Researcher: The target is a MerR family transcriptional regulator from Actinomycetota.

Target sequence: MGMTVGAAATATGVSAKAVRLWESKGLLPPTERTEAGYRVFTDDDLDVLRFIRQAKTLGLTLPEIKDIIDLQRDGATPCGRVTELLDTHIAEIDRTLADLRALRRSLATARQNAREGQRRGQGAVVCRIIENHTDRGESPTIGDTEG

Starting minibinder: DDDDDDDHFTFSDLVEFIRQILDELEALVAFFRKDGSFSSPSFRAEMREIIKQLINIVKRLLKMLDDDDDEYAKLKSRLERALEKLKKLLKRLQ

Predicted starting complex, target first:
Amino acid sequence: MGMTVGAAATATGVSAKAVRLWESKGLLPPTERTEAGYRVFTDDDLDVLRFIRQAKTLGLTLPEIKDIIDLQRDGATPCGRVTELLDTHIAEIDRTLADLRALRRSLATARQNAREGQRRGQGAVVCRIIENHTDRGESPTIGDTEG
Amino acid sequence: DDDDDDDHFTFSDLVEFIRQILDELEALVAFFRKDGSFSSPSFRAEMREIIKQLINIVKRLLKMLDDDDDEYAKLKSRLERALEKLKKLLKRLQ
């Protein structure tokens, strides 16, 4: 019995929707169809589905995965390309993490600066001006008006 | 430190980190707007720059999720919501 898309999905732990998407993107080679037009999935097709699933959990994009599959299909040894792609992806994730950590530090600095400006400017100015008026007085807050 | 795999952050971890930063941003903007501290042009400029950089990161991550894969649908929705909130915050700081 030929293996249908539903049976292939069950055997690999990949949703049938994902299998059809990956086929439409060219990640699976053309394969035989039944007389009724159903696609027949081979054991090699199942290995490709499992590889795609694993590569996606490591963060590779579908175009990157296709490049690897195309190299292997052409008889090349893809180990160097796989290593290069993994290193590129890991570097992108590390860069994003570093950017986010830097943004959070900038946010903490902005909060601290705002707290210090509020404490210094508001208390000192108000108290002195009002005191001058009673024999001296603190004035009301005379900050800028802004929007 | 208790987990030596920080260099191997998952994509889901990045999305959660963005959510946390967005919560901190929203809280800071709400606190200082209510307290009148928005009068500081340097604070406003600083916040606008942080928001713009975060928007760029979110857009980059959304581009990486350009598949119609159901496993990424929830992460994509979370990033799209974060992007919408960030654009609203940026407009409020003008």

Structures and binding effects alike are computed judgements of a modelled interface, not measurements.

Is predicted binding enhanced by Asp7Tyr/Met64Leu/Asp67Tyr? Binder Asp7 has no stable contact, while Met64 and Asp67 graze target His89 and Leu62, respectively.

Modeller: No, it is essentially unaltered, so the start remains the running best. None of the new side chains settles against the target.

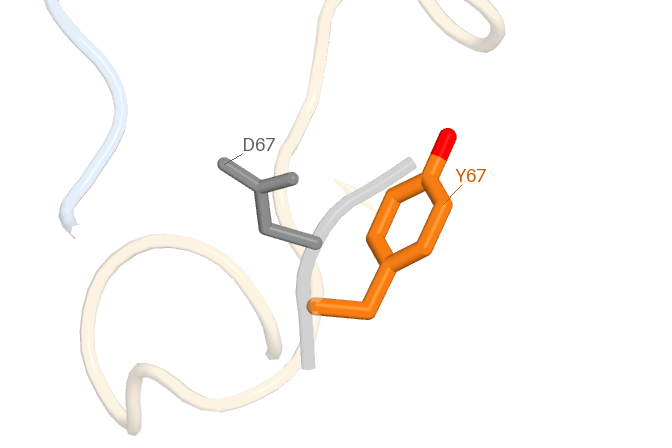
Asp67Tyr, with the old binder overlaid on the new pose, the old side chain gray, the new one orange, and no target residue (blue in these views) near enough to draw. Each close-up shows one of several predicted models, with close polar atoms joined by dashes; some don't hold up in repeat predictions, and the text doesn't count them.

Researcher: Does Thr10Val/Arg60Gln tighten or loosen the modelled complex? Binder Thr10 has no lasting contact, and Arg60 forms a salt bridge with target Asp99.

Modeller: Neither, so it is not kept. Val10 rests against target Thr57, while Gln60 gives up the bridge. Either the bridge matters little or the valine compensates.

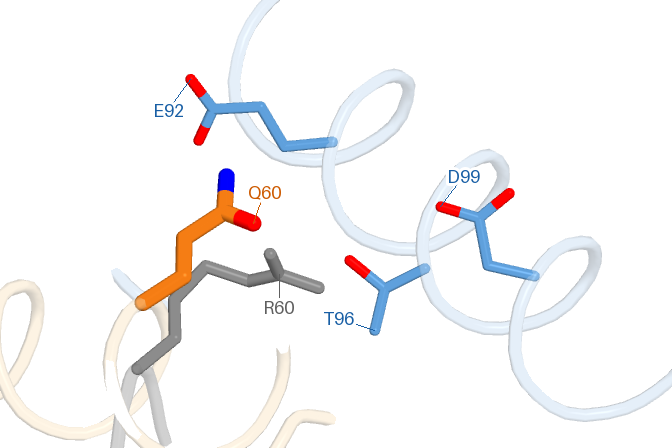
Arg60Gln with target Glu92, Thr96 and Asp99.

Researcher: Should Ile57Ala/Tyr72Pro be considered a gain-of-binding mutant? Binder Ile57 sits against target Leu100, and Tyr72 lies on target Lys56, hydrogen-bonding to its backbone.

Modeller: No, it is predicted to lose binding. Ala57 only brushes target Thr96 and Leu100, and Pro72 scarcely reaches Lys56. Reduced packing, the missing hydrogen bond or both could be responsible.

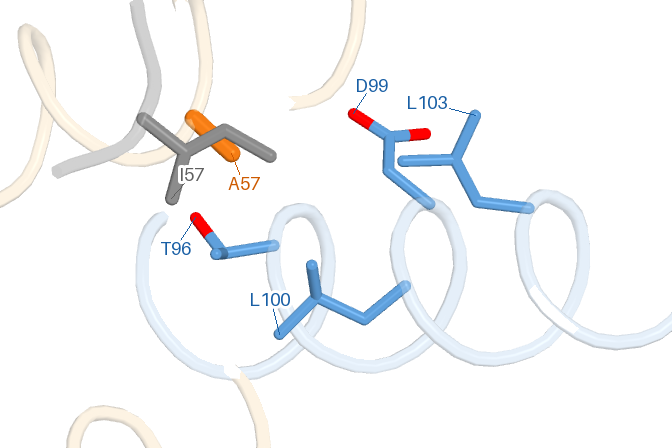
Ile57Ala with target Thr96, Asp99, Leu100 and Leu103.

Researcher: Would Glu46Ile/Ile57Trp/Arg60Ser hurt the binder's grip? Binder Glu46 grazes target Ala110, Ile57 meets Leu100, and Arg60 pairs with Asp99.

Modeller: Yes, predicted binding weakens greatly, and the model finds no reliable placement. Tryptophan may be too bulky where isoleucine fits, though the three changes cannot be separated.

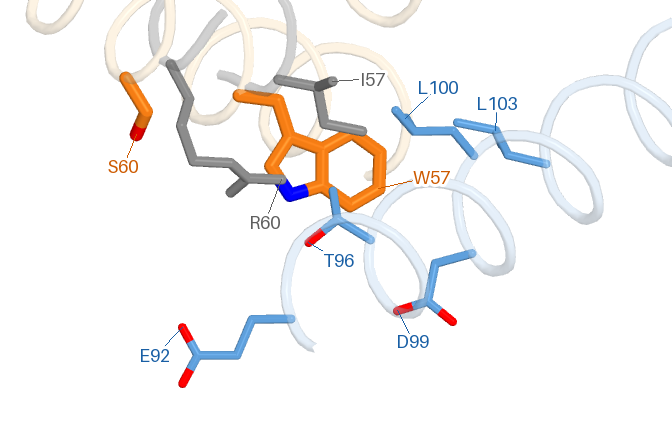
Ile57Trp/Arg60Ser with target Glu92, Thr96, Asp99, Leu100 and Leu103.

Researcher: My colleague thinks Gln20Leu/Phe38Ala binds more poorly than the running best. Is that so? Binder Gln20 skims target Arg104, and Phe38 has no regular partner.

Modeller: No, predicted binding is comparable. Neither replacement holds a contact. Elsewhere, contacts appear, including a hydrogen bond from binder Asp69 to target Trp22, without evident benefit. The running best stands.

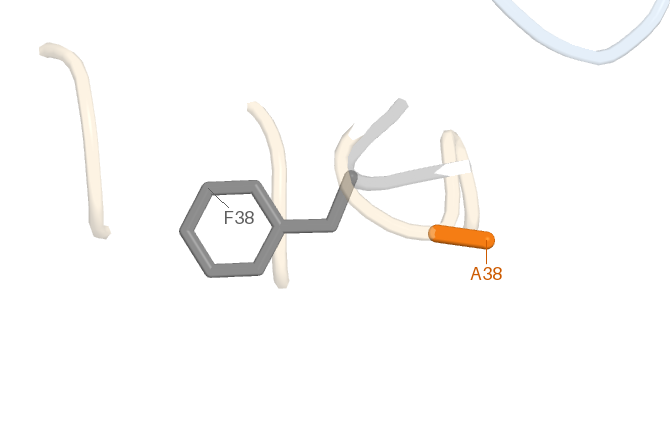
Phe38Ala, with the old binder overlaid on the new pose and no target residue near enough to draw.

Researcher: Is binding enhanced by Glu24Phe/Arg60Met/Asp69Met? Binder Glu24 brushes target Arg104 and Leu107, while Arg60 and Asp69 form salt bridges with target Asp99 and Lys56.

Modeller: No, it is predicted to diminish. The binder docks differently, with Phe24 in a largely hydrophobic target patch including Phe51, Leu58, Val82 and Leu86. Met60 meets target Leu97, and Met69 has no partner. Exchanging charges for nonpolar groups may encourage this alternative arrangement.

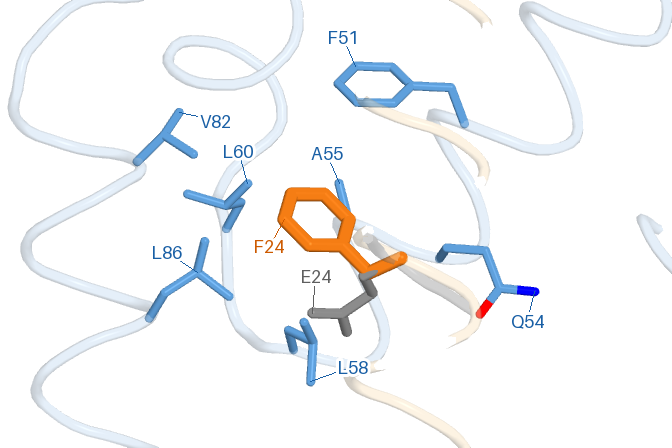
Glu24Phe, with the old binder overlaid on the new pose, beside target Phe51, Leu58, Val82 and Leu86.

Researcher: Does Asp67Ser/Asp68Glu tighten or loosen the modelled complex? These binder loop aspartates lightly touch target Leu62 and Leu21, respectively.

Modeller: Neither; it stays about the same. Ser67 makes no stable contact, and the longer Glu68 forms a salt bridge with target Lys25. Such a pair may add little when water competes for both charges.

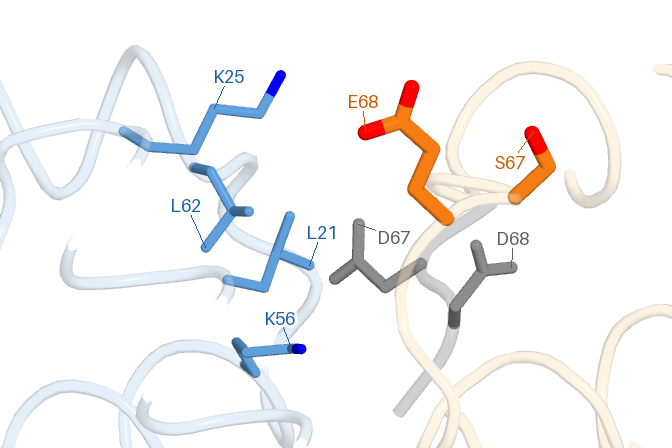
Asp67Ser/Asp68Glu with target Leu21, Lys25, Lys56 and Leu62.

Researcher: Should Asp35Asn/Asp68Ser count as gaining binding? Binder Asp35, in the first helix, hydrogen-bonds to target Gln118, and Asp68 skims Leu21.

Modeller: No, the prediction is neutral. The binder shifts, leaving Asn35 just touching target Gln118 and Ser68 brushing Leu21, Lys25 and Leu62. A new hydrogen bond from binder Glu46 to target Asn113 may offset the lost one.

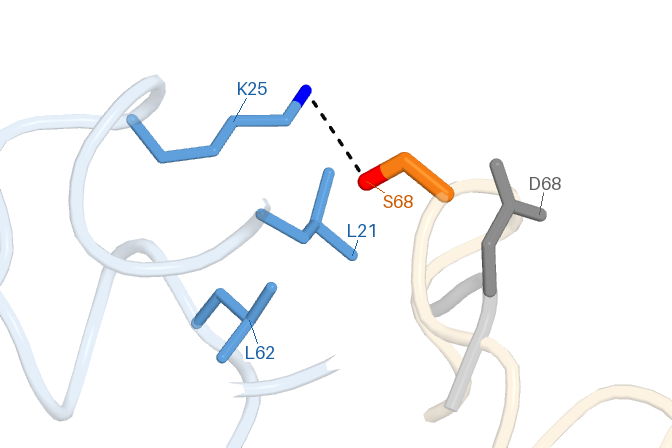
Asp68Ser with target Leu21, Lys25 and Leu62.

Researcher: Would Leu14Met/Phe17Arg hurt the grip? In the binder's first helix, Leu14 nestles against target Ile93, Thr96 and Leu97, and Phe17 against Leu97, Leu100, Arg101 and Arg104.

Modeller: No, predicted binding holds steady. Met14 covers target Thr96, Leu97 and Leu100, whereas Arg17 only grazes Leu97. The contacts do not explain why losing so much aromatic packing is tolerated. The start is still the running best.

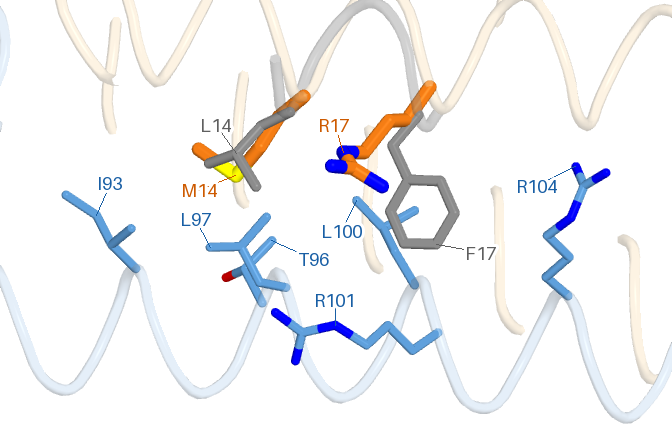
Leu14Met/Phe17Arg with target Ile93, Thr96, Leu97, Leu100, Arg101 and Arg104.

Researcher: Does Glu24Pro/Leu28Ala/Asp70Asn bind more poorly, as my colleague suspects? Binder Glu24 skims target Arg104 and Leu107, Leu28 leans on Leu107 and Arg111, and Asp70 has no stable contact.

Modeller: Yes, far more poorly in the prediction, with no trustworthy docking. Proline could disrupt the first helix, and alanine offers less hydrophobic surface than leucine. Either might contribute.

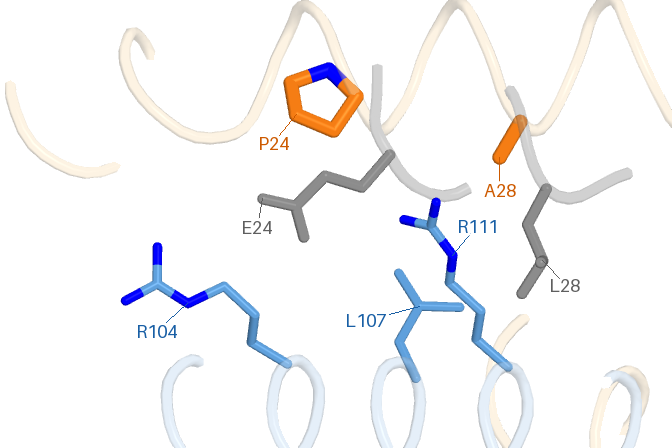
Glu24Pro/Leu28Ala, overlaid on the earlier design's pose, with target Arg104, Leu107 and Arg111.

Researcher: Is binding enhanced by Glu24Trp/Leu54His? Binder Glu24 lies just within reach of target Arg104 and Leu107, and Leu54, in the second helix, presses on Leu103.

Modeller: No, predicted binding is greatly diminished, and the binder's position is uncertain. Polar histidine probably suits a leucine partner poorly, and the large tryptophan may also interfere.

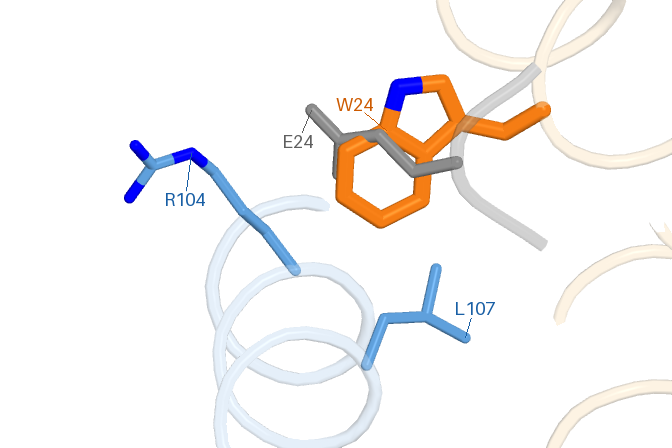
Glu24Trp with target Arg104 and Leu107.

Researcher: Does Phe9Leu/Glu24Arg/Glu46Ser tighten or loosen the modelled complex? Binder Phe9 rests on target Leu97, Glu24 skims Arg104 and Leu107, and Glu46 grazes Ala110.

Modeller: It loosens it. Leu9 reaches target Ile93 as well as Leu97, while Arg24 and Ser46 only brush Leu107 and Ala110. Binder Ile21 loses target Arg104. Every mutant replacing binder Glu24 fares worse, perhaps because an acid suits the nearby arginine, but none changes it alone.

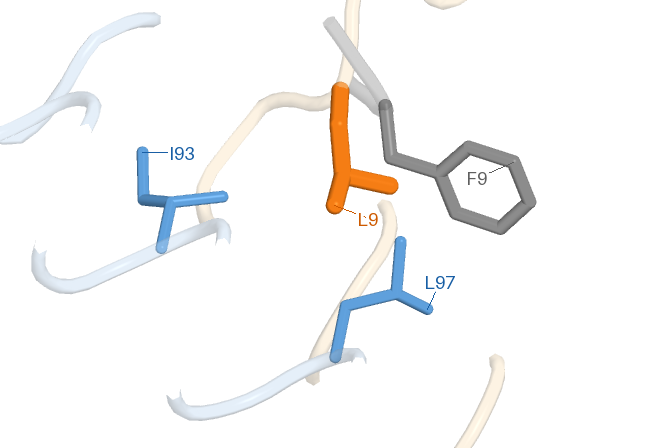
Phe9Leu with target Ile93 and Leu97.

Researcher: Should Phe11Leu/Leu25Ile/Arg60Gln be considered a gain-of-binding mutant? Binder Phe11 has no lasting contact, Leu25 meets target Leu107, and Arg60 pairs with Asp99.

Modeller: Yes, it is predicted to gain binding and becomes the running best, carrying all three changes forward. Leu11 tucks against target Leu58, Gly59 and Ile93, with a backbone-to-backbone hydrogen bond to Thr57. Ile25 keeps target Leu107, which binder Ile50 also reaches, and Gln60 loses the bridge. The smaller, more flexible leucine may let the first helix seat closely, though its effect is not isolated.

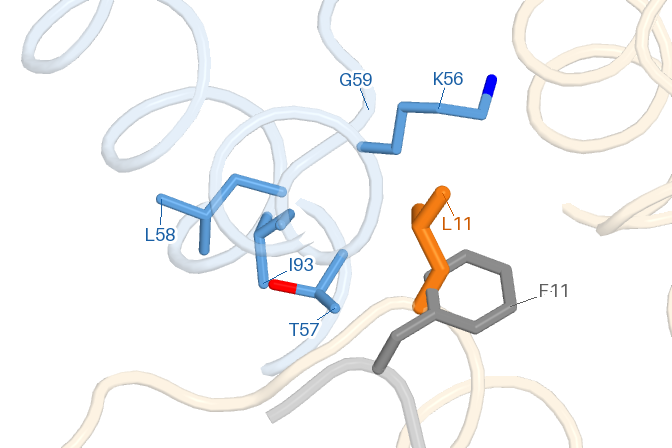
Phe11Leu with target Lys56, Thr57, Leu58, Gly59 and Ile93.

Researcher: Would Phe43Met/Leu54Trp hurt this design's grip? In the binder's second helix, Phe43 lies on target Ala114 and Leu54 on Leu103.

Modeller: Yes, predicted binding falls sharply, leaving no dependable placement. Both histidine and tryptophan at binder position 54 accompany large losses, suggesting that rings fit badly there, although each comes with another change.

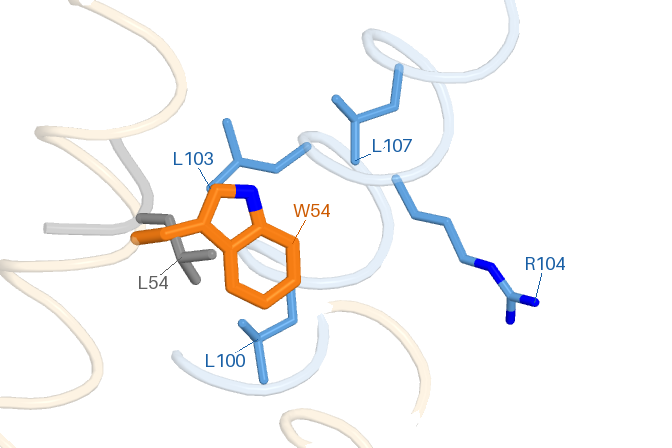
Leu54Trp with target Leu100, Leu103, Arg104 and Leu107.

Researcher: My colleague expects Glu46Met/Glu71Phe to bind more poorly than the running best. Is that true? Binder Glu46 contacts target Ala110 and hydrogen-bonds to Asn113, while loop residue Glu71 rests on Ala18.

Modeller: No, it is predicted to bind more strongly, and both changes enter the running best. Met46 lies across target Thr109 and Ala110, and Phe71 settles among Trp22, Arg53, Lys56 and Thr57. The long arms of arginine and lysine offer nonpolar surface to a ring. Together, the new packing plausibly outweighs the lost hydrogen bond and a lost salt bridge between binder Asp70 and target Lys17.

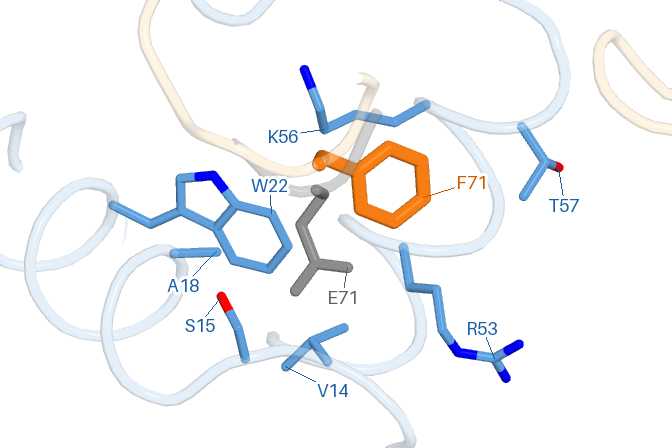
Glu71Phe with target Ala18, Trp22, Arg53, Lys56 and Thr57.

Researcher: Is binding enhanced by Leu14Met/Phe31Leu/Asn56Arg? Binder Leu14 sits against target Ile93, Thr96 and Leu97, Phe31 grazes Gln118, and Asn56 has no regular partner.

Modeller: No, predicted binding is diminished. Met14 keeps the same partners, and Leu31 and Arg56 hold none. Binder Leu11 loses target Ile93, which may matter, but Leu14Met also appears in an earlier neutral mutant, so the cause is unclear.

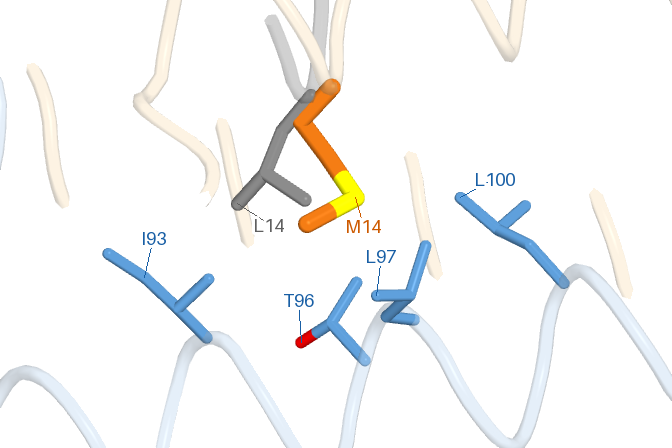
Leu14Met with target Ile93, Thr96, Leu97 and Leu100.

Researcher: Which design is best overall?

Modeller: The one carrying Phe11Leu/Leu25Ile/Glu46Met/Arg60Gln/Glu71Phe, predicted to bind far better than the start, with a confidently modelled interface.

Final sequence: DDDDDDDHFTLSDLVEFIRQILDEIEALVAFFRKDGSFSSPSFRAMMREIIKQLINIVKQLLKMLDDDDDFYAKLKSRLERALEKLKKLLKRLQ

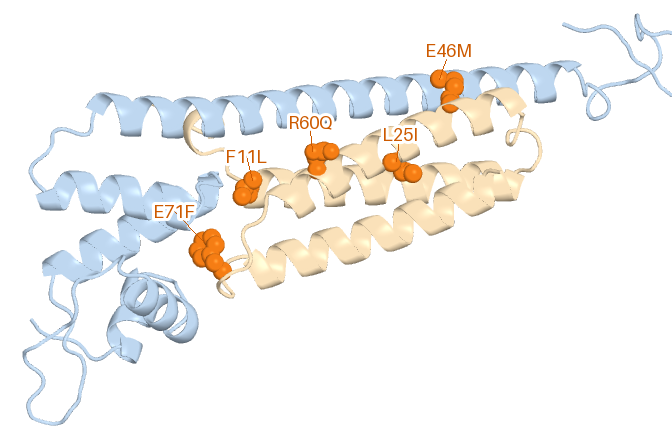
The final complex, with the target pale blue, the binder pale orange, and side chains that differ from the start as orange spheres.

Researcher: What does this target want from a binder?

Modeller: The predictions favor hydrophobic coverage of the target helix running from Ile93 to Ala114. Binder Leu14, Ile18, Ile21, Ile25 and Leu28 supply it from the first helix, and Met47, Ile50, Leu54 and Ile57 from the second. Phe17 contributes packing but appears replaceable.

They also favor the combinations that bring leucine to binder position 11, beside target Leu58 and Ile93, methionine to 46, over Thr109 and Ala110, and phenylalanine to 71, against Trp22 and Lys56. Binder Tyr72 is worth keeping for its hydrogen bond to target Lys56, as is Glu24, which ends up paired with target Arg104. The bridge to target Asp99 seems dispensable.

They argue against rings at binder positions 54 and 57, alanine at 28 or 57, and proline at 24 or 72. Because every mutant combines changes, these single-position preferences remain inferences.